Interviewer: What chemical problem does this site pose?

Designer: The target, Alphabaculovirus protein p10, offers helices lined with leucines and valines and flanked by acidic and polar groups. Our two-helix minibinder must cover that greasy surface while accommodating its charged edges. All structures and binding effects here are computed predictions, not laboratory measurements.

Interviewer: The target sequence is MSKPSILTQILDAVRAVDSKVTALQTQVDQLVEDSKTLEALTDQLGELDNKVSDIQSMLSVEEELPEPPAPAPEPELPEIPDVPGLRRSRKQ

The starting binder is SGLIRRLKRMIAKERRKARAHQREMRKILKNIRKYTRKVERAVAAGDDRAVRRAARKFVMYARMWLRVAWKFTRVMRKIIRLLRQLRAAEAAAH

Backbone model:
């Protein structure tokens, strides 16, 4: 199955984190008024931290996009044969 | 009694800290949402560099929110512990 572009993956992850932070902020607001157990919040903060780290990792592949469709991931000889457009920062 | 009054004062102090963290988190959340929209617009424009610039800012604010959220959990854990002590002191005074 083909993956969405890296830019689309970044956007999807950003939206997911935004939604999660918003939901967790509601839990924080409730806990300020109602001092209940923190276990669920703490678990979700750890999960959120993982999702934020995933976005950071996506940003490390910035030269992958846009990938030319024709050669697919080629892997070996790859980029030279008809990888038009924007080479990696091999140039300036 | 003096213990009960002292515990109530300590709890009130920690609640003020919790509210301060809550307000700080809300301010950071506004920036998180701002940069979500910037990422959205940059993706729609096909501007790879703008996407990455906005996403890096997004990550920075998300990490700031997380740092304050962990401080908030520490304060809330202390509040919960103090409330248990207060309940025990009130029961003993009955």
């Amino acid at each position: 199955m083909s993956k969405p572009s890296i830019l689309t993956q970044i956007l999807d992850a950003v939206r997911a984190v935004d939604s999660k932070v918003t939901a967790l902020q509601t839990q924080v607001d409730q806990l300020v008024e109602d001092s209940k157990t923190l276990e669920a919040l703490t678990d979700q903060l750890g999960e959120l931290d993982n999702k934020v780290s995933d976005i950071q990792s996506m940003l490390s592949v910035e030269e992958e996009l846009p990938e030319p469709p024709a050669p697919a991931p080629e892997p070996e000889l790859p980029e030279i044969p008809d990888v038009p457009g924007l080479r990696r920062s091999r140039k300036q | 009694s003096g213990l009960i009054r002292r515990l109530k004062r300590m709890i009130a102090k920690e609640r003020r800290k919790a509210r301060a963290h809550q307000r700080e988190m809300r301010k950071i959340l506004k920036n998180i949402r701002k940069y979500t929209r910037k990422v959205e617009r940059a993706v729609a424009a096909g501007d790879d560099r703008a996407v990455r610039r906005a996403a890096r800012k997004f990550v920075m604010y998300a990490r700031m929110w997380l740092r304050v959220a962990w401080k908030f959990t520490r304060v809330m854990r202390k509040i919960i512990r103090l409330l248990r002590q207060l309940r025990a002191a009130e029961a003993a005074a009955h």

Mutations are always in the binder. What about methionine in place of Ile32, serine in place of Arg52 and serine in place of Ala69?

Designer: Ile32 touches target Asp18 and Val21, Arg52 hydrogen-bonds to the target's Leu59 backbone, and Ala69 meets target Leu45. The variant ranks about level, so the start remains the running best. Ser52 loses the hydrogen bond, which seems dispensable here.

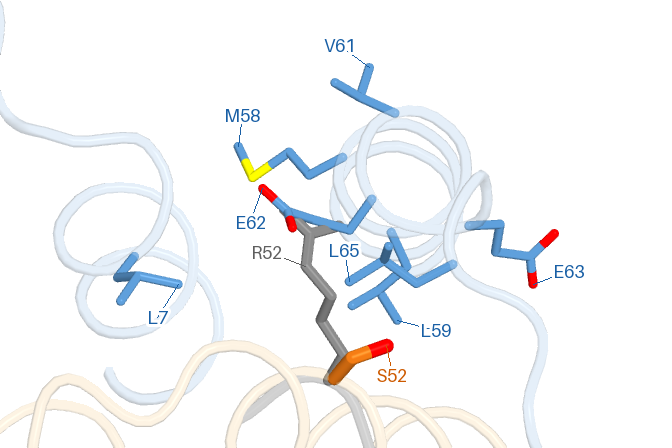
Serine in place of Arg52 near target Leu59, with the old side chain gray, the new orange and target residues blue. The close-ups each come from a single predicted structure, whose polar contacts are dashed; the text goes by what most predictions agree on, which may be fewer bonds.

Interviewer: And glutamine in place of Leu29, with glutamate in place of Asp48?

Designer: Leu29 lies against target Val21 and Gln25, Asp48 against target Leu7. Predicted affinity is essentially unchanged. Gln29 gives up Val21 but hydrogen-bonds to target Thr22, perhaps an even trade.

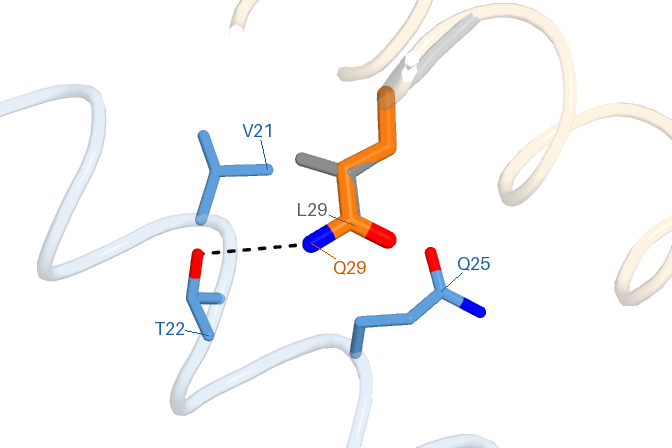
Glutamine in place of Leu29, with target Val21, Thr22 and Gln25.

Interviewer: Methionine in place of Arg15, lysine in place of Arg52 and serine in place of Ala62?

Designer: Arg15 grazes target Val32 and Ser35, Arg52 holds target Leu59, and Ala62 touches target Val52. This variant ranks lower. Lys52 loses the backbone bond, but so did serine without penalty, so the cause is unclear.

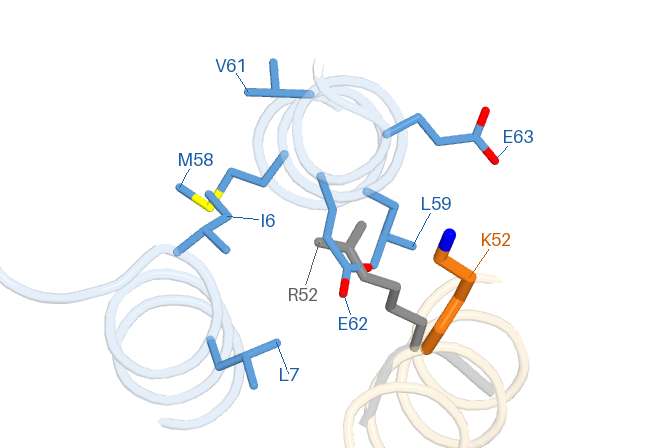
Lysine in place of Arg52, near target Leu59, Glu62 and Glu63.

Interviewer: How about histidine in place of Arg26 and aspartate in place of Met76?

Designer: Arg26 forms a salt bridge with target Asp29, while Met76 covers target Leu31, Ser35 and Leu38. The ranking hardly moves. His26 hydrogen-bonds to target Gln25 and Asp29, possibly compensating, while Asp76 keeps only Leu38.

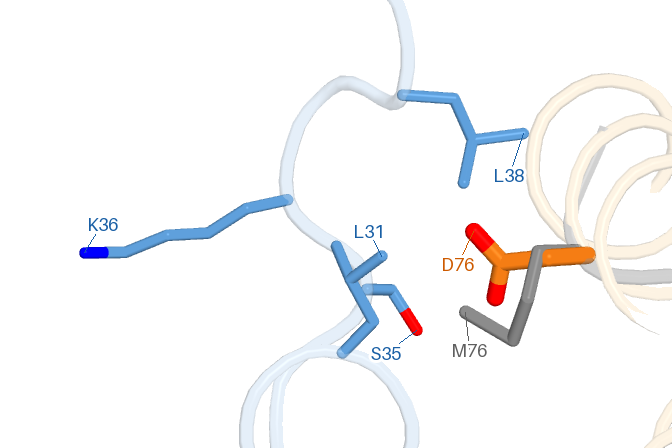
Aspartate in place of Met76, near target Leu31, Ser35 and Leu38.

Interviewer: Glutamate in place of Arg15 and isoleucine in place of Phe58?

Designer: Arg15 is peripheral, whereas Phe58 spans target Val14, Val17 and Ile55. The modelled interface deteriorates. Ile58 reaches only Val14, and Glu15 has no stable partner. Lost coverage or reversed charge near an acidic target could contribute.

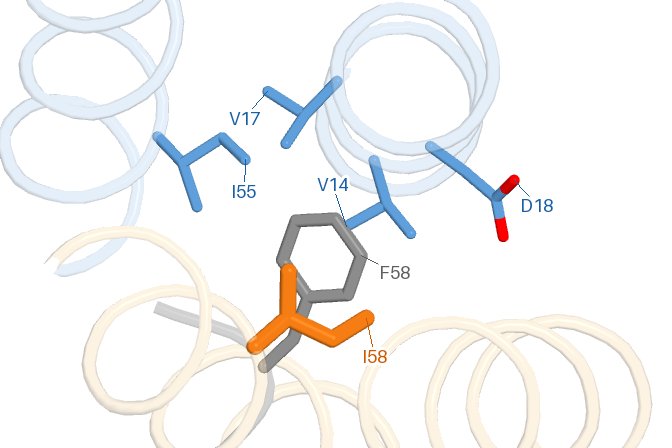
Isoleucine in place of Phe58, with target Val14, Val17 and Ile55.

Interviewer: Take glutamate in place of Gln22, glutamate in place of Ala55 and tryptophan in place of Phe72.

Designer: Gln22 hydrogen-bonds to target Asp29, Ala55 rests on target Leu59, and Phe72 contacts target Val28, Leu31, Val32 and Leu41. Predicted affinity decreases sharply. The binder docks differently, with Trp72 now by target Leu24 and Leu45. Added charge or bulk may disfavor the original arrangement.

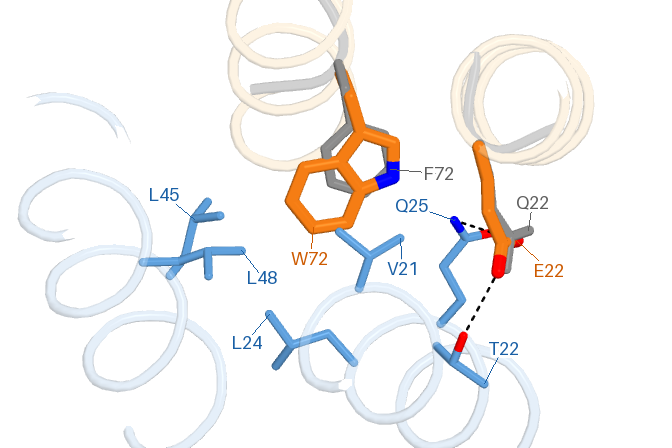
Tryptophan in place of Phe72 and glutamate in place of Gln22, near target Val21, Leu24 and Gln25.

Interviewer: Threonine in place of Val43 and valine in place of Leu66?

Designer: Val43 touches target Leu11; Leu66 sits on target Leu45, Leu48 and Asp49. Predicted binding holds steady. Thr43 keeps its contact and Val66 loses only Leu45, suggesting that a smaller aliphatic group suffices.

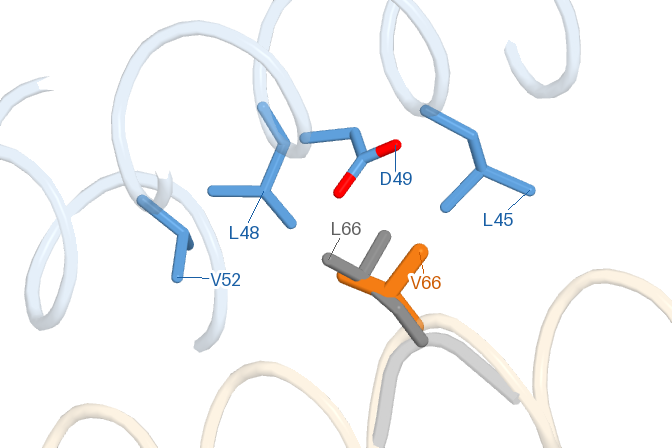
Valine in place of Leu66, with target Leu45, Leu48 and Asp49.

Interviewer: What of alanine in place of Val43, serine in place of Ala62 and leucine in place of Phe72?

Designer: The originals meet target Leu11, Val52 and the patch around Val28, respectively. The modelled interface improves, and this becomes the running best, carrying all three mutations forward. Leu72 keeps target Val28 and Val32, Ser62 keeps Val52, and Ala43 nearly lets go. Binder Val39 gains target Val14, so the helices may settle differently, but no single mutation can take the credit.

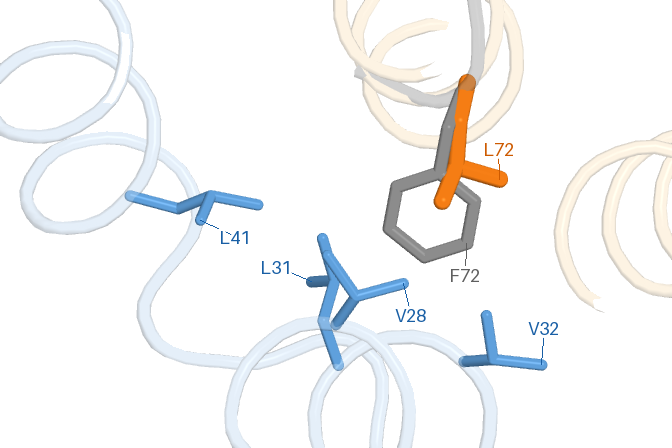
Leucine in place of Phe72, with target Val28, Leu31, Val32 and Leu41.

Interviewer: From there, isoleucine in place of Arg33, asparagine in place of Phe58 and valine in place of Ala69?

Designer: Arg33 bonds with target Asp18 and Thr22, Phe58 covers target Val14, Val17, Asp18 and Ile55, and Ala69 touches target Leu45. The variant is expected to be a weaker binder. Ile33 cannot make those polar bonds, and Asn58 retains only Val14; the combined losses may matter.

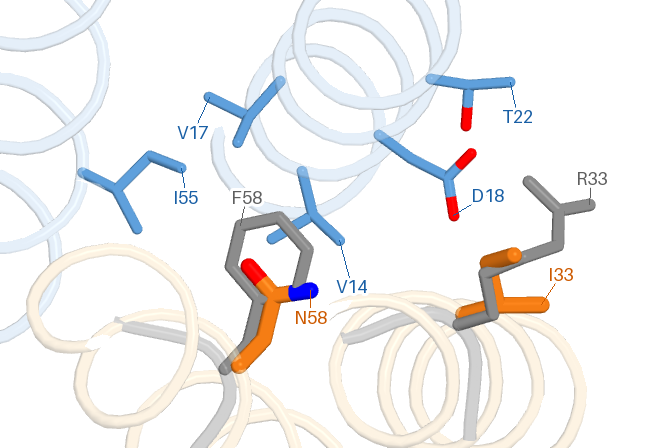
Asparagine in place of Phe58 and isoleucine in place of Arg33, near target Val14, Asp18 and Thr22.

Interviewer: Glycine in place of Asp48 and phenylalanine in place of Leu66?

Designer: Asp48 touches target Leu7, and Leu66 sits on target Leu45, Leu48 and Asp49. The pair is predicted to diminish binding greatly. Phe66 actually adds target Val52, so its contacts don't explain the drop. The ring may fit awkwardly, or glycine may loosen the helix.

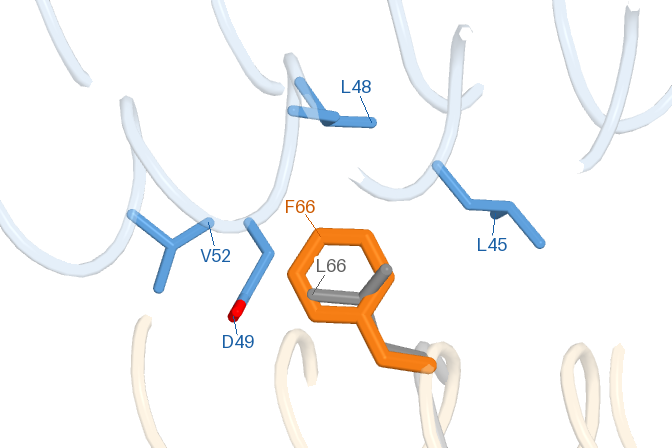
Phenylalanine in place of Leu66, with target Leu45, Leu48, Asp49 and Val52.

Interviewer: Aspartate in place of Ala55, with glutamine in place of Leu83?

Designer: Ala55 rests on target Leu59, and Leu83 only brushes target Ser35. This ranks far lower. The binder shifts, bringing Gln83 onto target Val28 and Leu31. Asp55 still faces Leu59, where a charge is probably costly to shield from water.

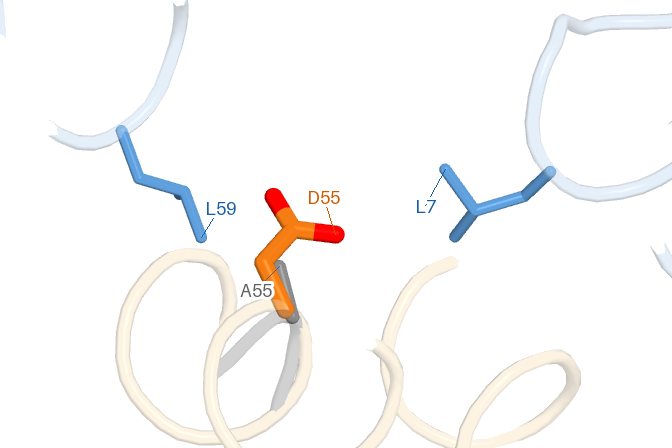
Aspartate in place of Ala55, with target Leu7 and Leu59.

Interviewer: Phenylalanine in place of Leu29, lysine in place of Glu40 and asparagine in place of Phe58?

Designer: Leu29 contacts target Val21 and Gln25, Glu40 pairs with target Arg15, and Phe58 covers the patch around target Val14. There is no appreciable change in rank. Lys40 faces a like charge and Asn58 makes little contact, while Phe29 adds target Thr22. That gain may compensate, but neither the salt bridge nor the ring at 58 appears indispensable.

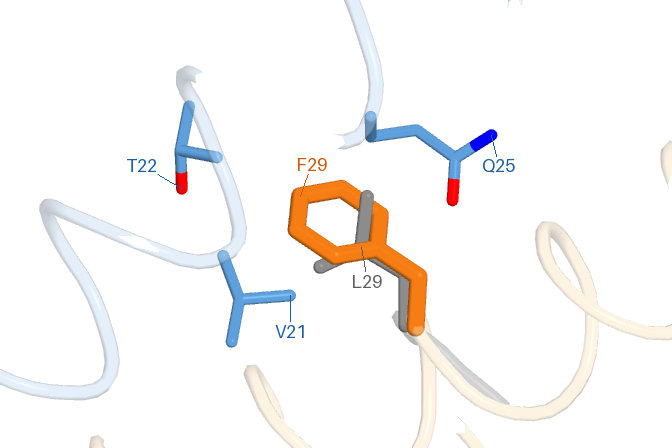
Phenylalanine in place of Leu29, with target Val21, Thr22 and Gln25.

Interviewer: Isoleucine in place of Ala18, asparagine in place of Arg19 and tyrosine in place of Leu66?

Designer: Ala18 and Arg19 skim target Val32; Leu66 lies on target Leu45, Leu48 and Asp49. A much weaker binder is expected. Ile18 gains contact with Val32, but Tyr66 loses Leu48. A second aromatic here suggests poor shape matching, though neither is tested alone.

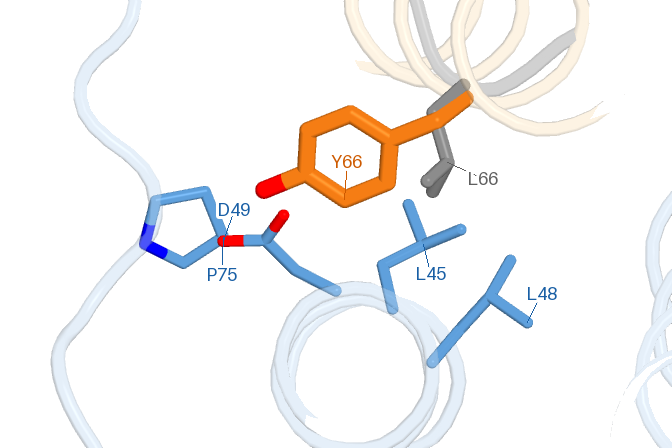
Tyrosine in place of Leu66, near target Leu45, Leu48 and Asp49.

Interviewer: Leucine in place of Arg19, tyrosine in place of Val51 and asparagine in place of Ile80?

Designer: Arg19 skims target Val32, Val51 touches target Leu7, and Ile80 meets target Ser35 and Leu38. The modelled interface deteriorates badly. Tyr51 hydrogen-bonds to the target backbone, yet binder Val39 and Glu40 lose target Leu11, as though wedged away. Asn80 also largely releases its partners.

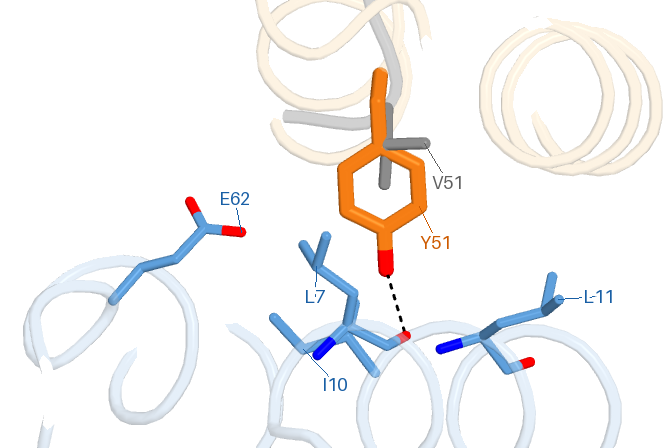
Tyrosine in place of Val51, with target Leu7, Ile10 and Leu11.

Interviewer: Aspartate in place of Ala55, now with asparagine in place of Arg77?

Designer: The originals touch target Leu59 and Leu38, respectively. Predicted affinity decreases steeply. The binder adopts another orientation, and Asn77 scarcely reaches Leu38. All three variants with an acid at 55 move the binder, which implicates charge beside Leu59.

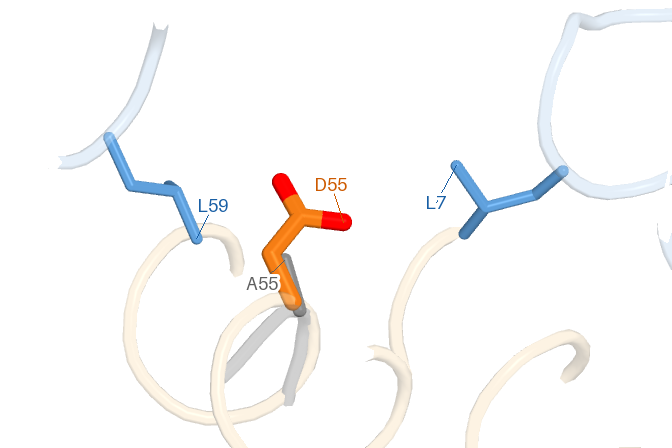
Aspartate in place of Ala55, beside target Leu7 and Leu59.

Interviewer: Alanine in place of Arg26, methionine in place of Ile32 and glutamate in place of Leu66?

Designer: Arg26 pairs with target Asp29, Ile32 grazes target Asp18 and Val21, and Leu66 covers target Leu45, Leu48 and Asp49. The variant ranks much lower. Ala26 forfeits the salt bridge, while Glu66 abandons both leucines and sits by the negative Asp49, a likely repulsion.

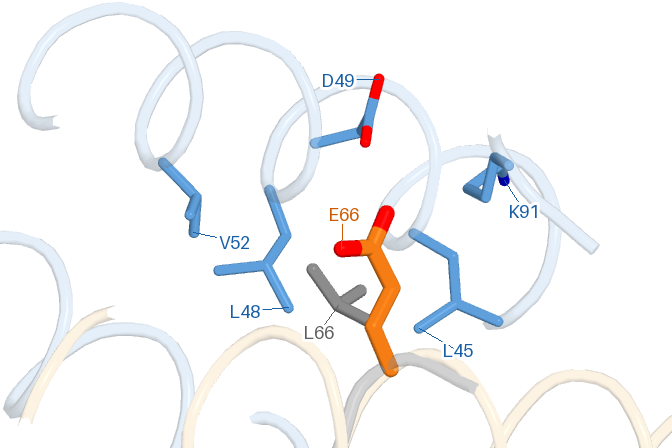
Glutamate in place of Leu66, with target Leu45, Leu48 and Asp49.

Interviewer: Histidine in place of Gln22, leucine in place of Met76 and glutamine in place of Ile80?

Designer: Gln22 hydrogen-bonds to target Asp29, Met76 touches target Leu31, Val32 and Ser35, and Ile80 meets target Ser35 and Leu38. These are predicted to diminish binding substantially. His22 preserves the bond and Leu76 keeps Leu31, but Gln80 makes only faint contact. As with asparagine, lost hydrophobic packing at 80 is a plausible cause.

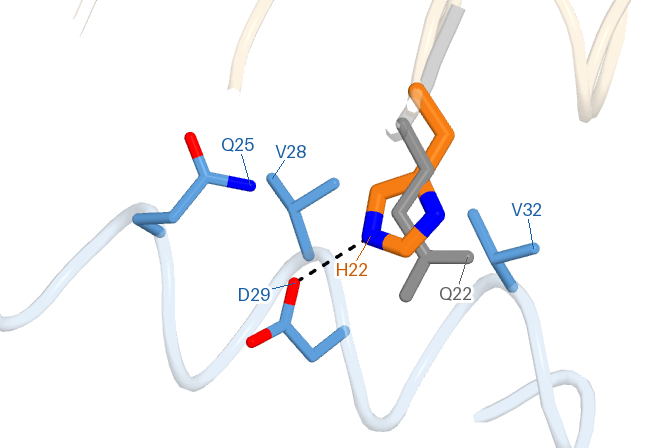
Histidine in place of Gln22, near target Asp29 and Val32.

Interviewer: Glutamine in place of Met25 and tyrosine in place of Leu72?

Designer: Both originals touch target Val28, and Leu72 also meets target Val32. The combination is predicted to boost binding and becomes the running best. Tyr72 contacts target Val28, Leu31 and Leu41 and hydrogen-bonds to the Val28 backbone, while binder Gln25 makes little contact. A ring with a polar tip plausibly suits this helix-to-loop junction, though the mutations aren't separated. Binder Arg15 also gains a salt bridge to target Glu33.

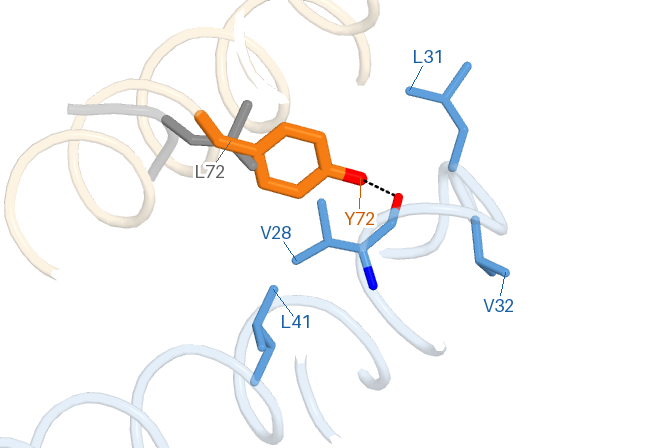
Tyrosine in place of Leu72, with target Val28, Leu31, Val32 and Leu41.

Interviewer: Which design is best overall?

Designer: That one, with Gln25, Ala43, Ser62 and Tyr72. It ranks far higher than the start, and its interface is predicted confidently.

Its sequence is SGLIRRLKRMIAKERRKARAHQREQRKILKNIRKYTRKVERAAAAGDDRAVRRAARKFVMYSRMWLRVAWKYTRVMRKIIRLLRQLRAAEAAAH

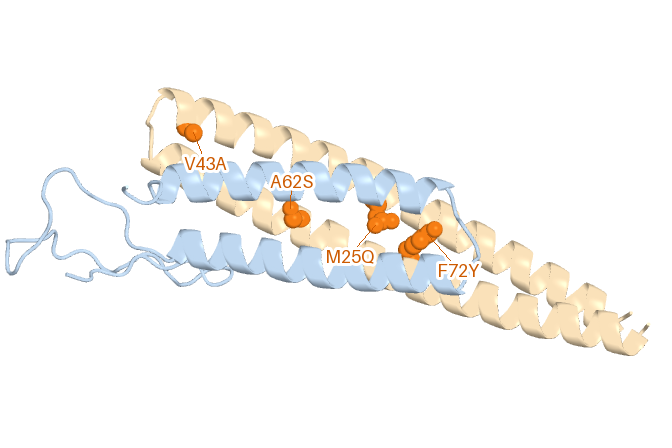
The final complex, with the target pale blue, the binder pale orange and side chains that differ from the start as orange spheres.

Interviewer: So what does this target want?

Designer: The predictions favor a nonpolar face, mainly on the binder's second helix. Trp65 and Trp70 cover the region around target Leu45, although neither is varied. Phe58 spans target Val14 and Ile55, but can be lost in some combinations. Position 66 suits leucine or valine, 55 a small uncharged residue, and 80 a hydrophobic one. At 72, tyrosine offers both packing and a backbone hydrogen bond.

Along the edge, binder Arg15, Arg26 and Glu40 complement target Glu33, Asp29 and Arg15, though such pairs are not all essential. The predictions argue against acids at 55 or 66, aromatics at 51 or 66, and polar amides at 80. Since mutations always come in groups, these preferences remain inferences.